The target is the ATP-dependent Clp protease adapter protein ClpS from Cyanobacteriota.

Target sequence: MSVETLEKRSTNRKLAPRYRVLLHNDDYNSMEYVVQVLMQTVPSITQPQAVSIMMEAHTNGMALVITCAQEHAEFYCETLKNHGLTSTIEPEE

Starting minibinder sequence: SRAEKTARVEELVELTKDSKAGKKAGFLFRFLMKENKGMVPVEILDYFIDFLEKLDARLRAMQ

All structures and binding outcomes described here are computed predictions, not measurements.

## Design 1: L32Y

Q: Binder L32, on helix 2, rests against target Q47. How does L32Y compare with the starting sequence?

A: It ranks worse, so the start remains the parent sequence. The variant has no reliably predicted pose, so its contacts are unknown. Tyrosine may be too bulky or too polar for the space that leucine occupies.

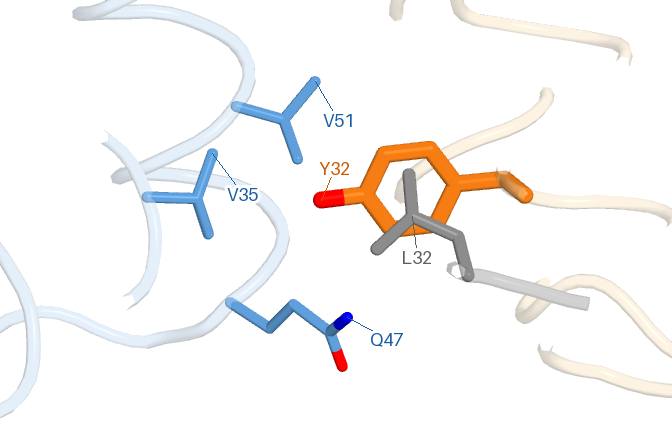
L32Y is shown with the old side chain in gray, the new one in orange and target V35, Q47 and V51 in blue. These views use one predicted model apiece and draw its polar contacts as dashes; only those that persist from model to model count as bonds in the text.

## Design 2: A21G and L28K

Q: On binder helix 2, A21 grazes target H58, while L28 lies against target M31 and E32. What follows from A21G with L28K?

A: Predicted binding is weaker, and neither substitution is kept. The binder's placement becomes uncertain. Glycine may loosen the helix, and lysine may bring a charge into a largely nonpolar contact, but their effects cannot be separated here.

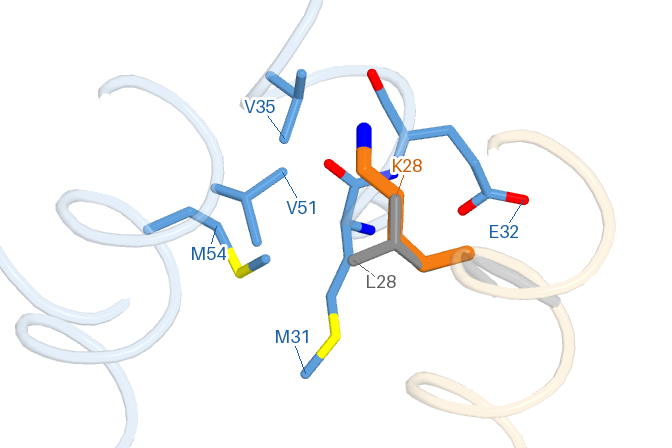
L28K is overlaid on the parent's pose, near target M31, E32, V35, V51 and M54.

## Design 3: A21D

Q: Binder A21 only just reaches target H58. What does A21D do?

A: Computed binding goes up sharply, and this design becomes the parent sequence. D21 hydrogen-bonds to target H58 and also sits against it. The likely reason for the gain is that a short carboxylate side chain gives the histidine a polar partner, which alanine's methyl group cannot.

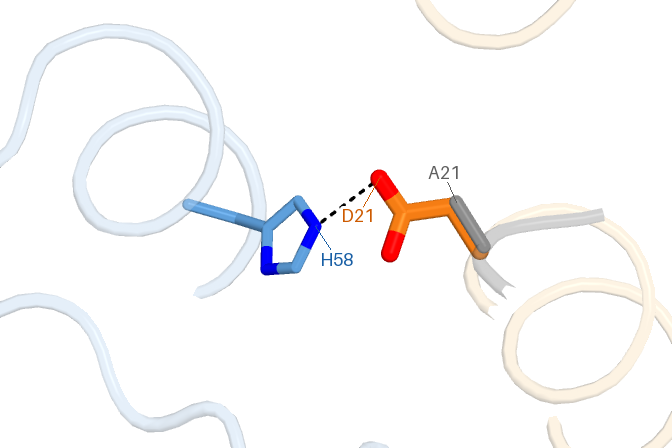
A21D is shown beside target H58.

## Design 4: F31L

Q: The ring of binder F31, on helix 2, lies against target E32 and Q36. How does F31L fare?

A: It ranks far worse, so the parent keeps F31. No dependable pose emerges. Leucine is still hydrophobic, which suggests that this position needs more than nonpolar character, probably a broad ring to cover the carbon stretches of these target side chains.

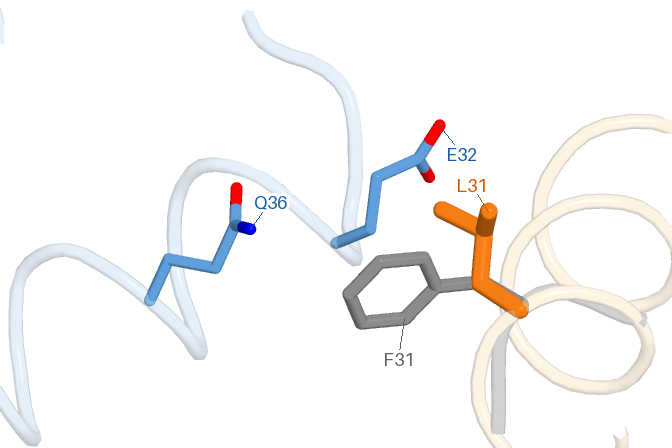
F31L is overlaid on the parent's pose, next to target E32 and Q36.

## Design 5: F31W and Y47T

Q: Binder F31 contacts target E32 and Q36, and binder Y47, on helix 3, now contacts target P48, V51 and S52. What happens with F31W and Y47T together?

A: The pair outperforms the parent in silico, and both are carried forward. W31 keeps target E32 and Q36 and adds V35, while T47 touches target M55 in place of the tyrosine's partners. Elsewhere, binder L32 reaches target V51 and binder P41 meets target P48, although binder E35 loses a hydrogen bond to target Q47.

The larger indole may cover the target helix better, and the smaller threonine may let the binder settle closer. Neither substitution is tested alone, so the credit belongs to the pair.

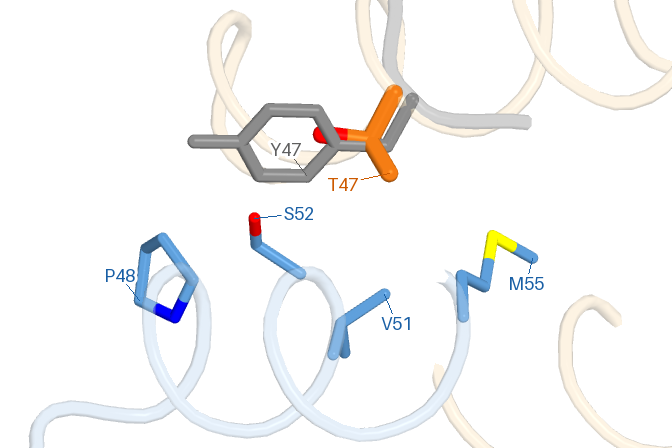
Y47T is shown with target P48, V51, S52 and M55.

## Design 6: N36Q

Q: Binder N36, on helix 2, hydrogen-bonds to target Q47. What is the effect of N36Q, which lengthens the side chain by one methylene?

A: Predicted binding is much weaker, and N36 stays. The glutamine still bonds to target Q47. Binder L32 and P41 lose target V51 and P48, respectively, while binder K24 gains a hydrogen bond to the target N29 backbone and binder F51 meets target M31. Keeping the bond with a longer side chain may shift the binder, though these contacts do not clearly explain so large a drop.

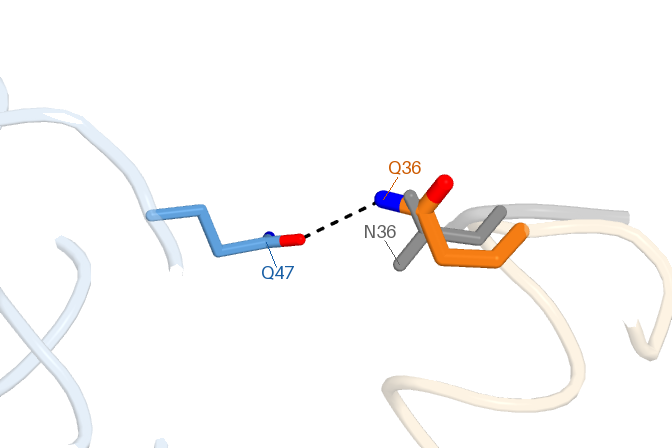
N36Q is shown beside target Q47.

## Design 7: L28Y

Q: Binder L28 sits against target M31 and E32. Where does L28Y rank?

A: It ranks far worse and is discarded. Y28 retains those partners and extends to target V35, V51 and M54. Binder K24 also gains hydrogen bonds to the target backbone at D26 and N29, and binder T47 meets target V51. However, binder W31 loses target Q36, and binder L32 loses target Q47 and V51. The bulky, hydroxyl-bearing ring seems to gain its contacts at its neighbors' expense, so touching more residues need not mean a better fit.

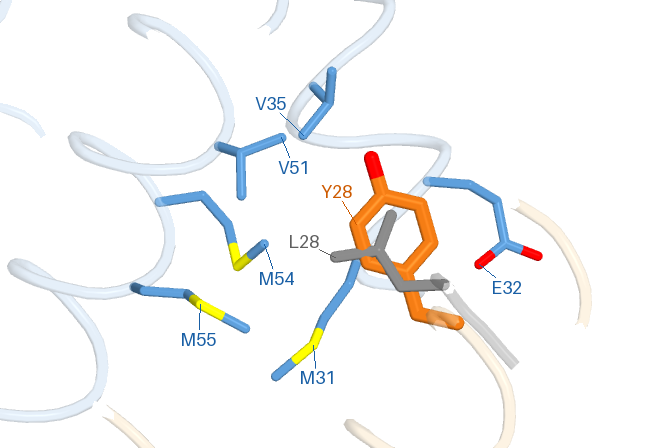
L28Y is shown among target M31, E32, V35, V51, M54 and M55.

## Design 8: F48L

Q: Binder F48, on helix 3, leans on target M55. How does computed binding respond to F48L?

A: It goes up, and F48L joins the parent sequence. L48 only brushes target M55, while binder F51 gains contact with target T59. Removing bulk may allow helix 3 to seat more comfortably, with the benefit arising a turn away from the substitution.

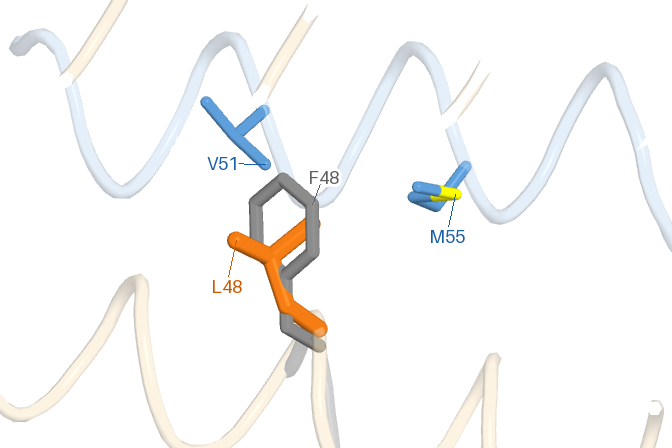
F48L is shown with target V51 and M55.

## Design 9: K24R and I44A

Q: Binder K24, on helix 2, touches target M31, and binder I44, on helix 3, touches target Q47, P48 and V51. What comes of K24R with I44A?

A: The ranking is about the same, and the parent stands. R24 keeps target M31, forms a salt bridge with target D27 and hydrogen-bonds to the target backbone at D26 and N29. A44 retains only target P48. Binder T47 gains target V51, while binder D21 loses its packing against target H58. Gains and losses might cancel, or each substitution might matter little.

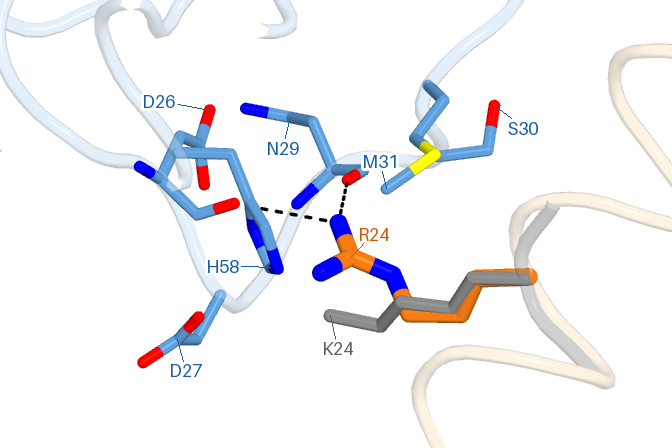
K24R is shown with target D26, D27, N29, S30, M31 and H58.

## Design 10: E10K and V40I

Q: Binder E10, on helix 1, and V40, in a loop, have no consistent contact with the target. What do E10K and V40I do?

A: Predicted binding is essentially unchanged, and neither is adopted. The new residues also lack stable target contacts, which probably explains why even a charge reversal is tolerated. Binder L32 loses target V51, suggesting that this contact alone is not decisive.

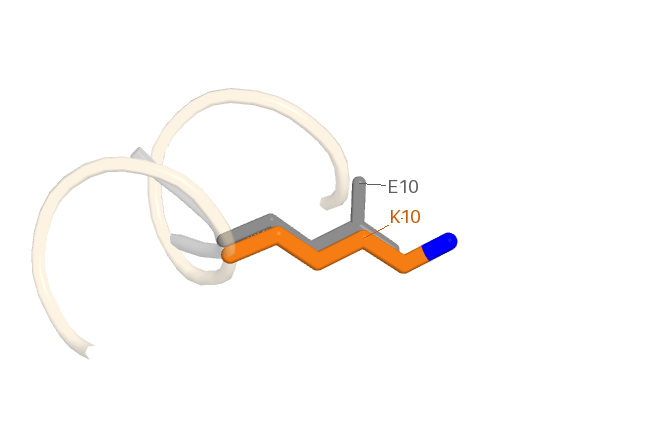
E10K is shown with no target residue close enough to draw.

## Design 11: I44A

Q: Binder I44 lies across target Q47, P48 and V51. How does I44A perform alone?

A: It roughly matches the parent in silico, so I44 remains. A44 touches only target P48, but binder T47 picks up target V51 and binder F51 picks up target M31. Other helix 3 residues may make up for the lost bulk.

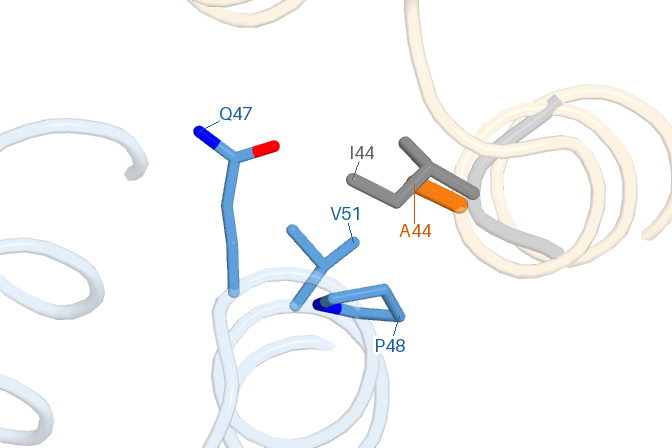
I44A is shown with target Q47, P48 and V51.

## Design 12: L28H and I44V

Q: Binder L28 contacts target M31 and E32, and binder I44 contacts target Q47, P48 and V51. What is the result of L28H plus I44V?

A: Computed binding goes down steeply, and the parent is retained. The prediction settles on no trustworthy arrangement. Since position 44 tolerates alanine, L28H is the likelier cause, though it is not isolated here. A polar imidazole probably replaces leucine poorly beside the target's methionine.

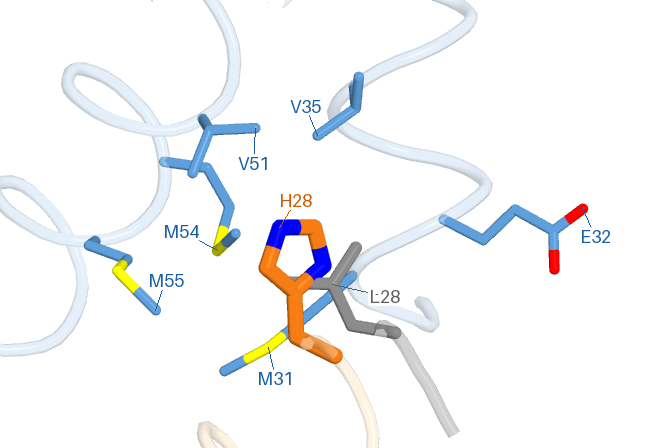
L28H is shown among target M31, E32, V35, V51, M54 and M55.

## Design 13: L28S

Q: Binder L28 presents a branched hydrocarbon to target M31 and E32. What happens with L28S?

A: The design underperforms in silico by a wide margin, and L28 stays. The binder cannot be placed with confidence. Small, polar serine probably leaves a hydrophobic patch uncovered. Together with the lysine, tyrosine and histidine variants, this suggests that both leucine's size and its nonpolar character matter.

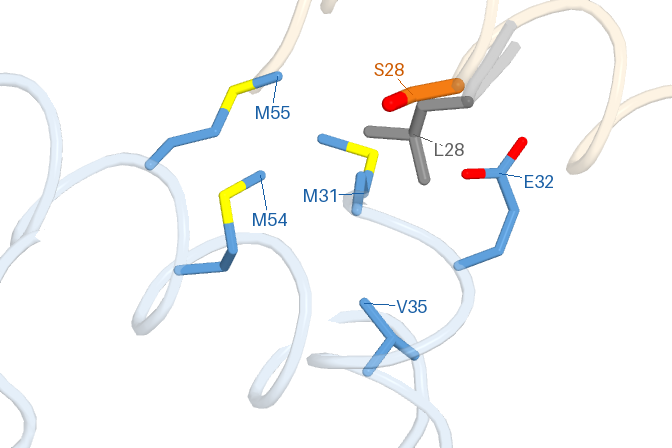
L28S is shown with target M31, E32, V35, M54 and M55.

## Design 14: N36Y

Q: The amide of binder N36 forms a hydrogen bond with target Q47. How does N36Y compare?

A: It ranks worse and is not kept. Y36 both bonds to and rests on target Q47. Binder K24 gains a hydrogen bond to the target N29 backbone and binder T47 meets target V51, but binder L32 and F51 lose target V51 and T59, respectively. Binder D21 also comes near the like charge of target D27. As with glutamine, a longer side chain may preserve the bond while displacing the rest of the binder.

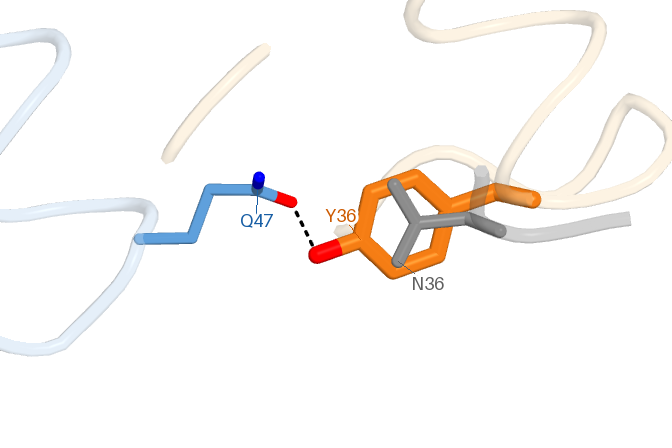
N36Y is shown beside target Q47.

## Design 15: K24R

Q: Binder K24 lies against target M31. What does K24R do by itself?

A: Computed binding holds about level, and the parent keeps K24. R24 again touches target M31, forms a salt bridge with target D27 and bonds to the target backbone at D26 and N29. These added links bring no clear gain, perhaps because they barely repay the cost of shedding water and ordering a flexible side chain.

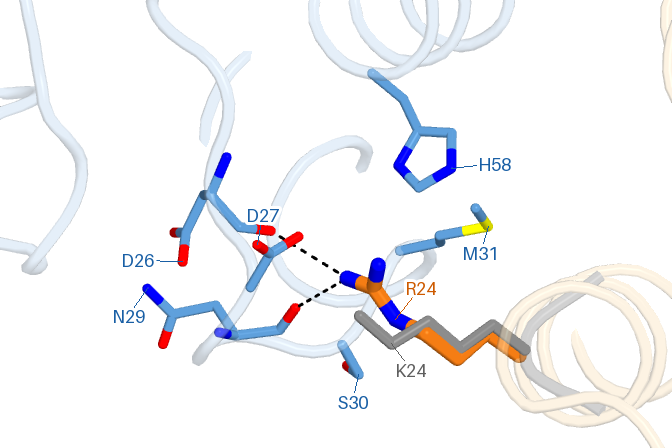
K24R is shown near target D26, D27, N29, S30, M31 and H58.

## Design 16: L15K and D56E

Q: Neither binder L15, on helix 1, nor binder D56, on helix 3, makes lasting contact with the target. How do L15K and D56E affect the ranking?

A: It hardly moves, and the parent sequence stays. K15 and E56 likewise find no regular target partner, the likely reason that they matter so little.

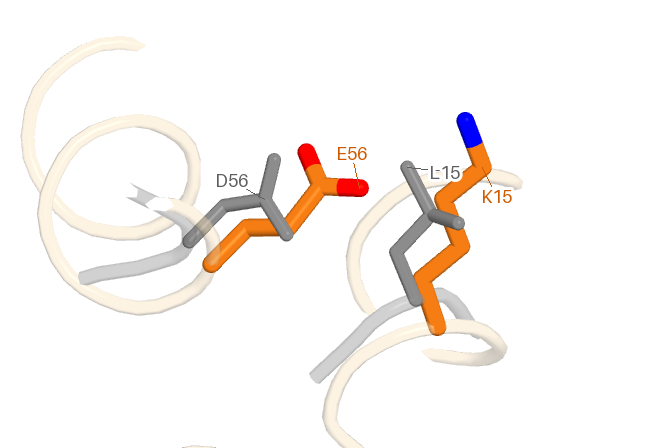
L15K and D56E are shown with no target residue near enough to draw.

## What the predictions favor

The best-ranked design is design 8, which carries A21D, F31W, Y47T and F48L. It ranks far better than the start, and its interface is predicted with confidence.

Final sequence: SRAEKTARVEELVELTKDSKDGKKAGFLFRWLMKENKGMVPVEILDTLIDFLEKLDARLRAMQ

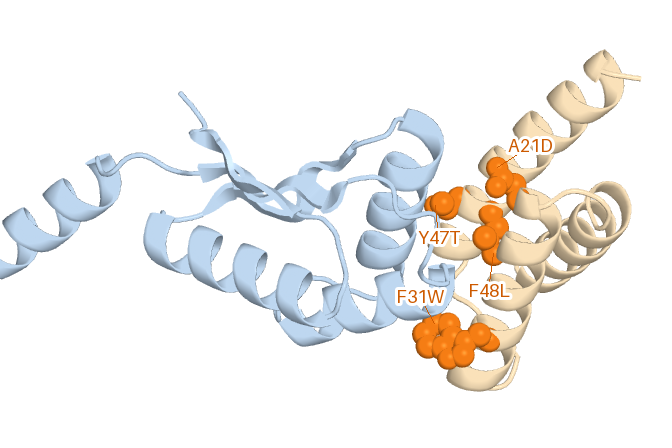
The whole final complex is shown with the target in pale blue, the binder in pale orange and the side chains that differ from the start as orange spheres.

On binder helix 2, the predictions favor aspartate at 21 to pair with target H58, leucine at 28 against target M31 and E32, and a large aromatic at 31 across target E32, V35 and Q36. Near target Q47, they prefer leucine to tyrosine at binder position 32, and a short, hydrogen-bonding asparagine at 36.

On binder helix 3, they favor less bulk near target M55: leucine at 48 and, at least alongside binder W31, threonine at 47. Binder F51 covers target M55, H58 and T59, though no substitution tests it. Binder position 24 accepts lysine or arginine, 44 accepts isoleucine or alanine, and the substitutions tried away from the interface make little difference.

The changes to avoid, according to these predictions, are a polar, charged or oversized residue at binder position 28, loss of the ring at 31, tyrosine at 32 and a longer side chain at 36, even one that keeps the hydrogen bond.